Q: Which surface of the target does this nanobody cover? The target is a LEA-2 subgroup domain-containing late embryogenesis abundant protein from Pentapetalae, possibly just one domain.

Target sequence: MPRFLLQDATVYAFNVSGNPPNLLTSNFQITLSSRNPNDKIGVYYDRLDVYATYRNQQITFRTSIPPTYQGHKEVNIWSPFVYGTSVPVAPFNALGLDNDQDNGAVNLIIKADGRVRWKVGTFITGKYHLYVRCPAFINFGNKAAGVVVGENAVKYTFTSGCRVSV

Starting nanobody: EVQLVESGGGLVQAGGSLRLSCAASGFTLSGTDVYWYRQAPGKEREWVAAILGIGFIAYADSVKGRFTISRDNSKNTVYLQMNSLKPEDTAVYYCNVKIRRSLDDDDYYWGQGTQVTVSS

Predicted starting complex, target first:
């Protein structure tokens, strides 16, 4: 089972608009790493789509990572852009979002949904669904928690690993 | 039929310039997300530059200040202007386009690639 880590996210936009305020605009560049800890099994990533959710609501478009093969003990690192423009947020999630913005912090889940095949020697398995869920706590109210990367962009780093299932 | 055709690659000496084109047919590039990737022999495909449908532009650290991505909607084409080329820029360059239908219903298309070779 590959081990996923969300290393960081650079936040270029995260704001709510509309009347009532329920349209979320967000733009992130994340760094997602995958380590294959196995010394006998390789991984074909046939599809890997990355997106963000807020309280189980998808708030960004899916971003496809190019198909690739991950060999034994290899680490793959990807930096996809994940964004949404004026995405309607369900009413009770909009209330939660308003409260989170007042507190200067938001909890997101970065998700990756994929299709993989396992390689064992010369044998390649059929297709399996891969589900990756990465907590992303973003503290906008504390700029010292992130690294400034150009105007109005802040980089946040994370320490916890992702949950991976099939 | 949706097609993406990269062009403008070739052999160039270090320090030189090339302009790559990604011409789209079968759909309108305006409002789509366009990415340039490159892949050197024996290496993973790596992201180079992006121009998103909202006009946001970004570059990989290795090419910042040397490469410029742009979109010409009248020609349905995205360009990658590559200046101050280095031997390590040698790769096949691919354009990739995301056509949005909804948050979870979209299409991705890849071009066939164009070879860029930078000699010492």
């Amino acid at each position: 089972m590959p081990r996923f880590l969300l290393q960081d996210a650079t936040v270029y936009a995260f704001n709510v608009s509309g009347n009532p305020p329920n349209l979320l605009t967000s733009n992130f560049q994340i760094t997602l790493s995958s380590r294959n800890p196995n010394d006998k099994i390789g991984v074909y990533y046939d599809r890997l789509d990355v997106y963000a959710t807020y309280r189980n609501q998808q708030i960004t478009f899916r971003t496809s990572i190019p198909p690739t093969y991950q060999g034994h003990k290899e680490v793959n690192i990807w930096s996809p852009f994940v964004y949404g423009t004026s995405v309607p947020v369900a009413p009770f999630n909009a209330l939660g979002l308003d409260n989170d913005q007042d507190n200067g912090a938001v909890n997101l889940i970065i998700k990756a949904d994929g299709r993989v095949r396992w390689k064992v020697g010369t044998f390649i398995t059929g297709k399996y669904h891969l589900y990756v869920r990465c907590p992303a706590f973003i503290n906008f109210g504390n700029k010292a928690a992130g690294v400034v990367v150009g105007e109005n962009a802040v980089k946040y780093t994370f320490t916890s690993g992702c949950r991976v299932s099939v | 039929e949706v097609q993406l055709v990269e062009s403008g690659g070739g052999l160039v000496q270090a320090g030189g310039s090339l302009r790559l084109s990604c011409a789209a047919s079968g759909f309108t590039l305006s409002g789509t997300d366009v990415y340039w990737y490159r892949q050197a022999p024996g290496k993973e495909r790596e992201w180079v530059a992006a121009i998103l449908g909202i006009g946001f532009i970004a570059y990989a650290d290795s090419v910042k200040g040397r490469f410029t991505i742009s979109r010409d909607n009248s020609k349905n084409t995205v360009y990658l202007q590559m200046n101050s080329l280095k031997p390590e820029d040698t790769a096949v360059y691919y354009c990739n386009v995301k056509i949005r239908r909804s948050l979870d219903d979209d299409d991705y298309y890849w071009g066939q690639g164009t070879q860029v070779t930078v000699s010492s």

A: It covers several strands and adjoining loops, including the target's stretch from Gln58 to Pro67 and its aromatic Phe81 and Tyr83. Numbering is sequential along each chain, without an antibody scheme. All structures and outcomes here come from computed predictions, not measurements.

Q: If we introduce F56N in CDR2, should we expect the binder to improve?

A: No, expect no meaningful change. Phe56 packs against the target's Tyr12 and Phe81. Asparagine keeps Phe81 and hydrogen-bonds to the target's Asn27, perhaps offsetting lost packing here and in the framework. The starting design remains the running best.

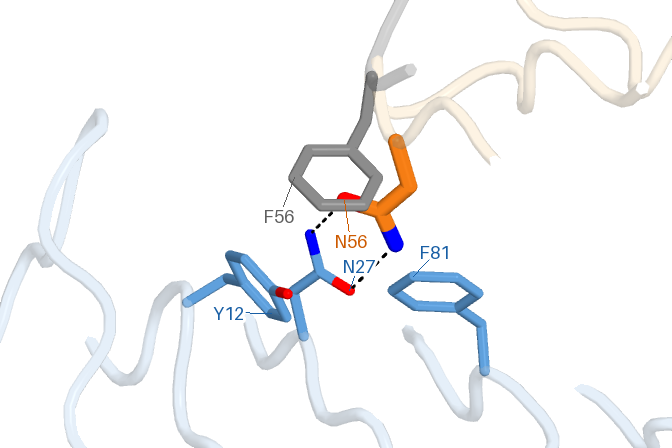
F56N beside target Tyr12, Asn27 and Phe81, with the old side chain gray, the new one orange and target residues blue. Dashes in these pictures mark polar contacts in a single prediction; the discussion ignores those that don't recur across predictions.

Q: Would R100H in CDR3 be a step backward?

A: No, a predicted step forward, and it carries over. Both side chains lie against the target's Phe61, so the contacts don't explain the gain. A compact, mostly neutral ring may suit that aromatic neighbor better.

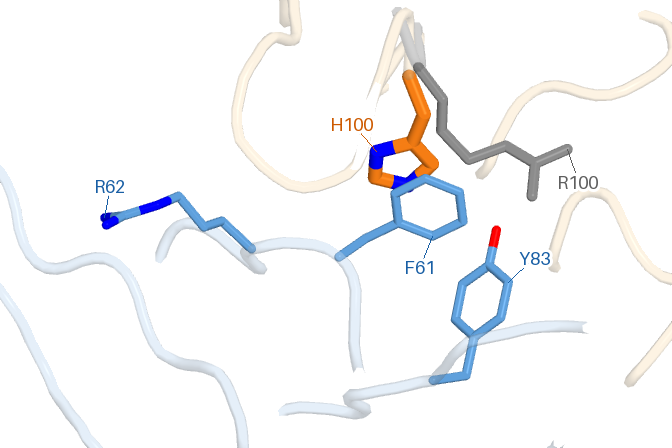
R100H with target Phe61, Arg62 and Tyr83.

Q: Does binding get worse or better with F56V?

A: Much worse, most likely, so Phe56 stays. Its packing on the target's Tyr12 and Phe81 gives way to no reliable binding arrangement. Valine may fail because it offers neither a broad ring nor asparagine's hydrogen bond.

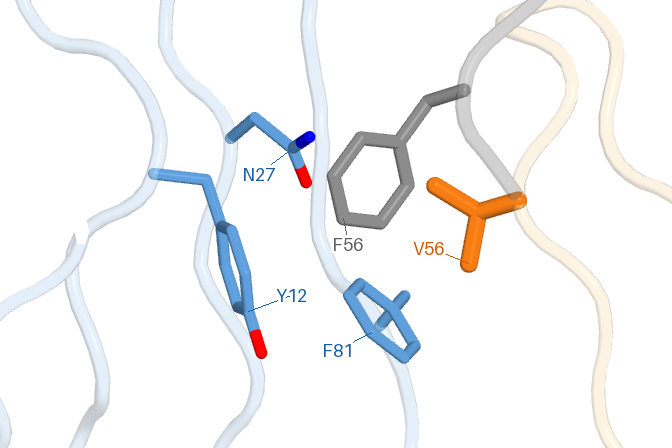
F56V with target Tyr12, Asn27 and Phe81.

Q: What is the impact of D106Y, in CDR3, on binding strength?

A: Predicted strength increases, making this the running best. Aspartate only grazes the target's Arg47 and Arg62. Tyrosine packs against both, plus the target's Asp49 and Ser64, and hydrogen-bonds to Arg47 and Asp49. Its reach and hydroxyl seem suited to this charged patch. The binder's Leu103 also gains a backbone hydrogen bond with target Arg62.

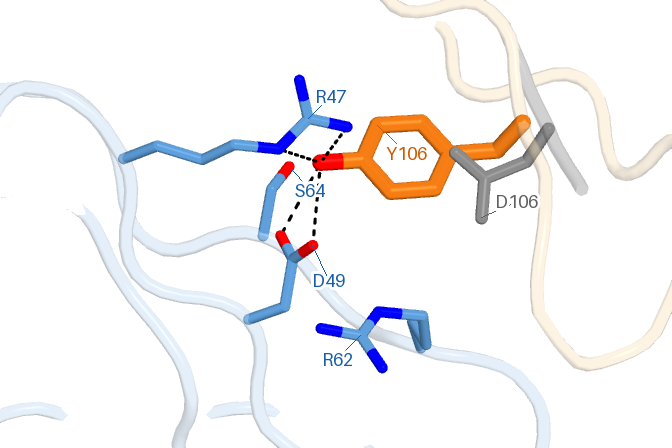
D106Y with target Arg47, Asp49, Arg62 and Ser64.

Q: How would S102D with D104L, both in CDR3, change engagement with the target?

A: They weaken modelled engagement and are dropped. Position 102 skims the target's Phe61 either way. Leucine loses Asp104's salt bridge to target Arg62, and Leu103's new backbone bond goes too. Those losses are plausible causes, but the two changes aren't separated.

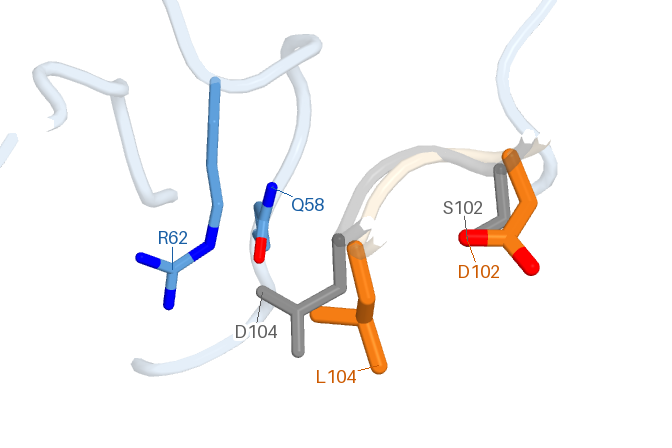
S102D and D104L with target Gln58 and Arg62.

Q: Is Y35F in CDR1 an improvement over the running best?

A: No, it's a predicted step backward. Tyr35 lightly touches the target's Thr63 and Phe81, while phenylalanine brushes only Phe81. The framework's Glu44 also loses a hydrogen bond to target Asn76. The hydroxyl may help seat the binder, so Tyr35 stays.

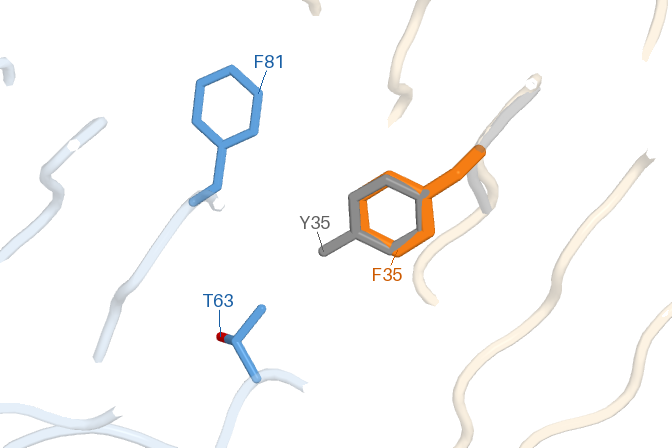
Y35F with target Thr63 and Phe81.

Q: Should we expect improvement from A58Y in CDR2?

A: No, expect a decline, so it is discarded. Tyrosine packs on the target's Phe81 as alanine does, but the binder's Trp47 and Ala50 lose their hold on that ring. Despite new contacts elsewhere, the bulk probably disrupts a close fit.

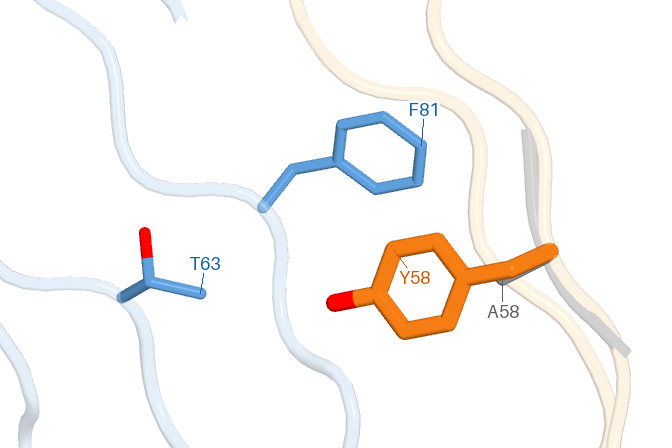
A58Y with target Thr63 and Phe81, the old binder overlaid on the new pose.

Q: Would D33W in CDR1 set the binder back?

A: Yes, predicted binding worsens sharply, and Asp33 stays. Aspartate hydrogen-bonds to the target's Tyr83 and packs against it. With tryptophan, no dependable pose emerges, possibly because that polar pairing is lost.

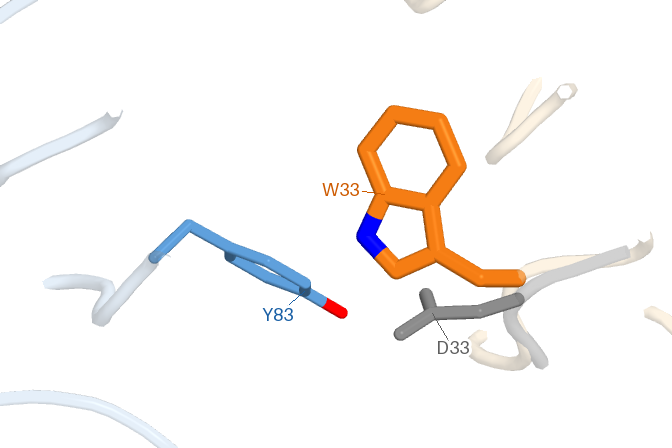
D33W with target Tyr83, the variant overlaid on the earlier pose.

Q: Is binding worse or better with Y35N?

A: Far worse, most likely, so it is rejected. The model cannot place this variant confidently, and Tyr35's faint contacts with target Thr63 and Phe81 hardly explain that. Since phenylalanine also falls short, both ring and hydroxyl seem to matter.

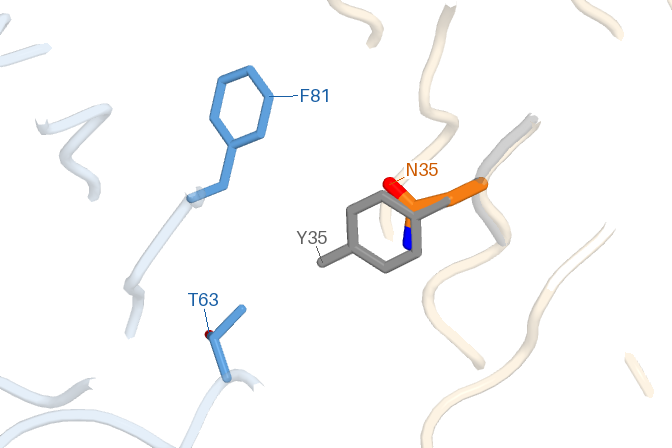
Y35N with target Thr63 and Phe81, the variant overlaid on the earlier pose.

Q: What do F56I and H100L together do to binding strength?

A: Expected strength decreases greatly, and neither is kept. The binder sits differently: Ile56 meets the target's Ser79 instead of Tyr12 and Phe81, while Leu100 leaves target Phe61 and finds no stable partner. Isoleucine branches near the backbone like valine, suggesting a shared problem, but either change could be responsible.

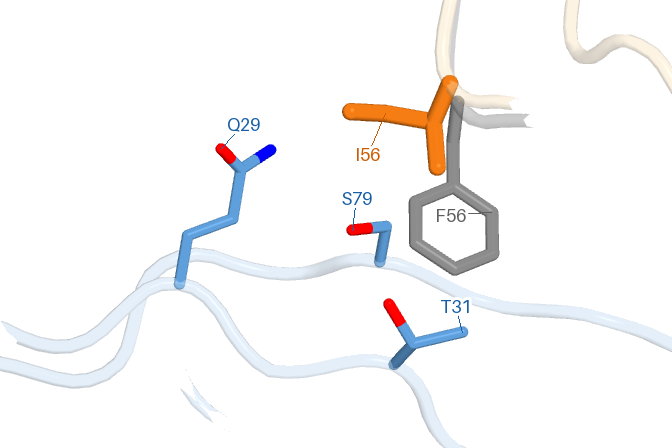
F56I with target Gln29, Thr31 and Ser79, the old binder overlaid on the new pose.

Q: How would D33V change engagement?

A: It weakens predicted engagement severely and is set aside. Valine cannot make aspartate's hydrogen bond to target Tyr83, and no convincing complex forms. With small and large hydrophobic replacements both failing, the lost polar group looks more important than size.

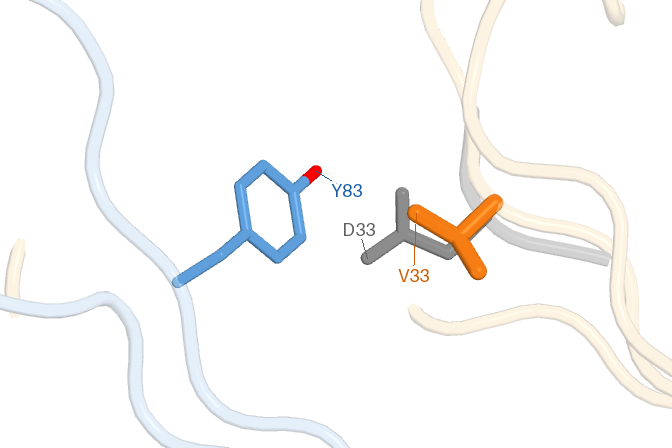
D33V with target Tyr83, the variant overlaid on the earlier pose.

Q: Does G31N in CDR1, together with A58G, improve on the running best?

A: Yes, a predicted improvement, and both carry forward. Position 31 has no lasting target contact before or after, and Gly58 touches the target's Phe81 less than alanine does. The contacts don't explain the gain, and neither change can claim it alone.

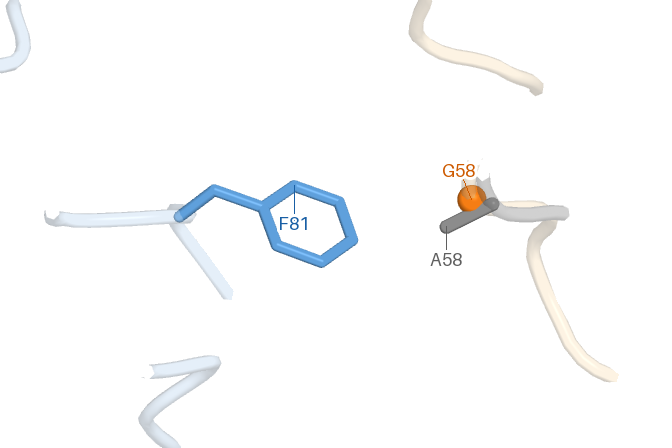
A58G with target Phe81.

Q: If we introduce K98L in CDR3, should the binder improve?

A: Yes, improvement is expected, and this becomes the running best. Lysine hydrogen-bonds to the target's Ser64 and Arg62 backbone, whereas leucine simply packs against target Thr63. A neutral side chain may be easier to bury beside this arginine-bearing loop, even at the cost of those bonds.

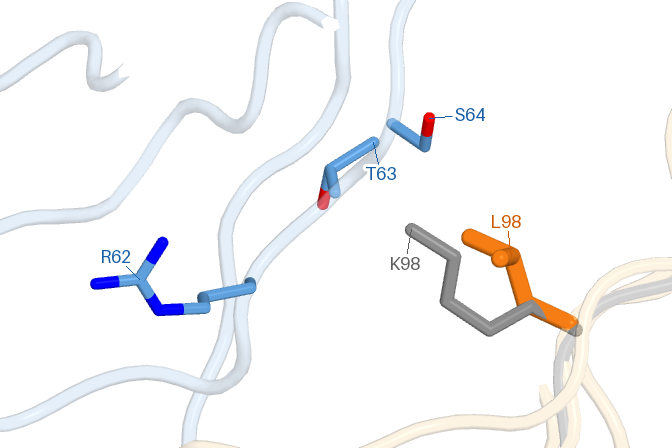
K98L with target Arg62, Thr63 and Ser64.

Q: Would S30G in CDR1 be a step backward?

A: No, the prediction is more like standing still. Neither residue makes steady contact with the target, which probably explains the indifference. Ser30 stays.

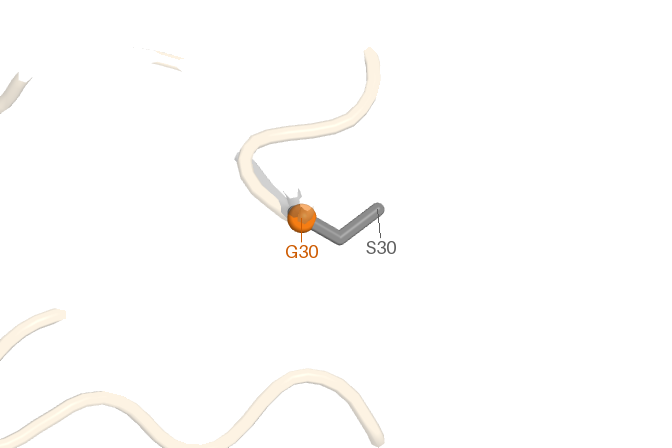
S30G, with no target residue near enough to draw.

Q: Does binding get worse or better with D104W?

A: Much worse, most likely, so Asp104 stays. Tryptophan gives up the salt bridge to target Arg62 and only grazes that residue and Gln58. The binder's Tyr106 also loses a hydrogen bond to target Ser64. As with leucine, a hydrophobic group seems ill suited to these polar neighbors.

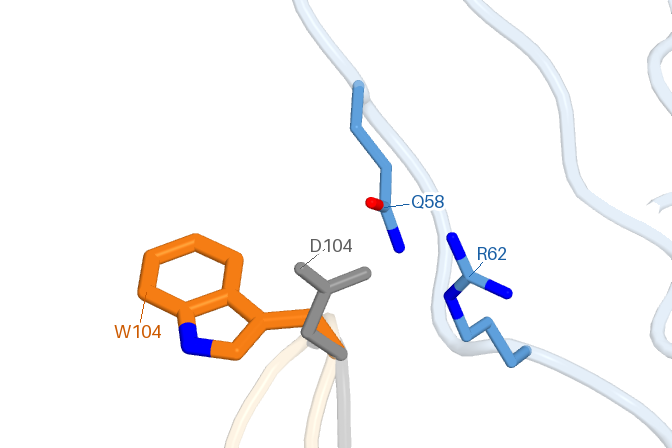
D104W with target Gln58 and Arg62.

Q: What is the impact of G53K in CDR2, paired with D104S?

A: Predicted binding strength is about the same, so neither is adopted. Gly53 just brushes the target's Tyr83, while lysine packs against it and Phe61. Ser104 trades the salt bridge for a hydrogen bond to target Gln58. The bridge is thus dispensable in this pairing, though either new contact might be compensating.

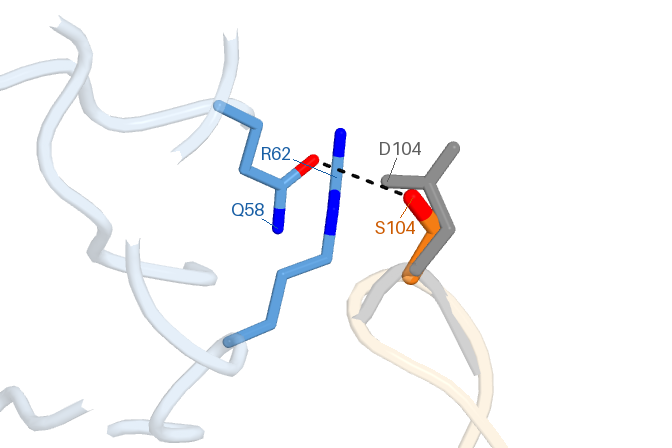
D104S with target Gln58 and Arg62.

Q: Which design comes out best overall?

A: The one combining G31N, A58G, K98L, R100H and D106Y. It is predicted to bind far better than the start, with a confidently modelled interface.

Final sequence: EVQLVESGGGLVQAGGSLRLSCAASGFTLSNTDVYWYRQAPGKEREWVAAILGIGFIGYADSVKGRFTISRDNSKNTVYLQMNSLKPEDTAVYYCNVLIHRSLDDYDYYWGQGTQVTVSS

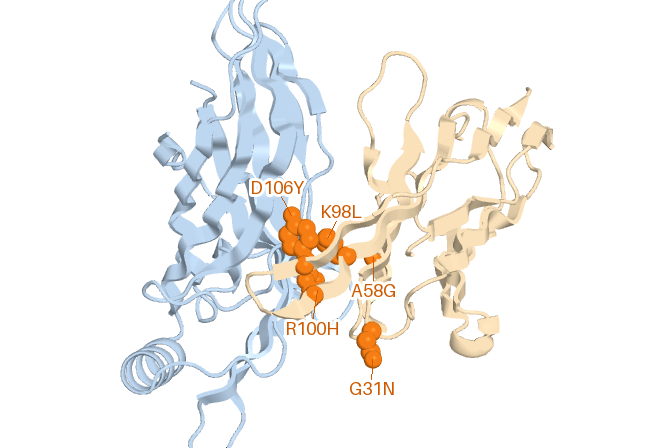
The final complex, target pale blue and binder pale orange, with side chains that differ from the start as orange spheres.

Q: What does this target want from a binder?

A: Around the target's Phe81 and Tyr83, the predictions favor close packing from the binder's Trp47, Ala50, Leu52, Ile54 and Phe56, with asparagine tolerated at 56. They also favor hydrogen-bonding Asp33, Tyr35 and a small residue at 58.

Along the target's loop, they favor CDR3 with neutral Leu98 against Thr63, His100 against Phe61, and Tyr106 reaching Arg47, Asp49 and Ser64. The binder's Leu103 grips that loop, Asp104 pairs with target Arg62, and framework Tyr37 and Trp110 cover target Pro66.

In the binder, they argue against hydrophobic replacements at 33 or 104, valine and perhaps isoleucine at 56, bulk at 58, and stripping Tyr35 of its ring or hydroxyl.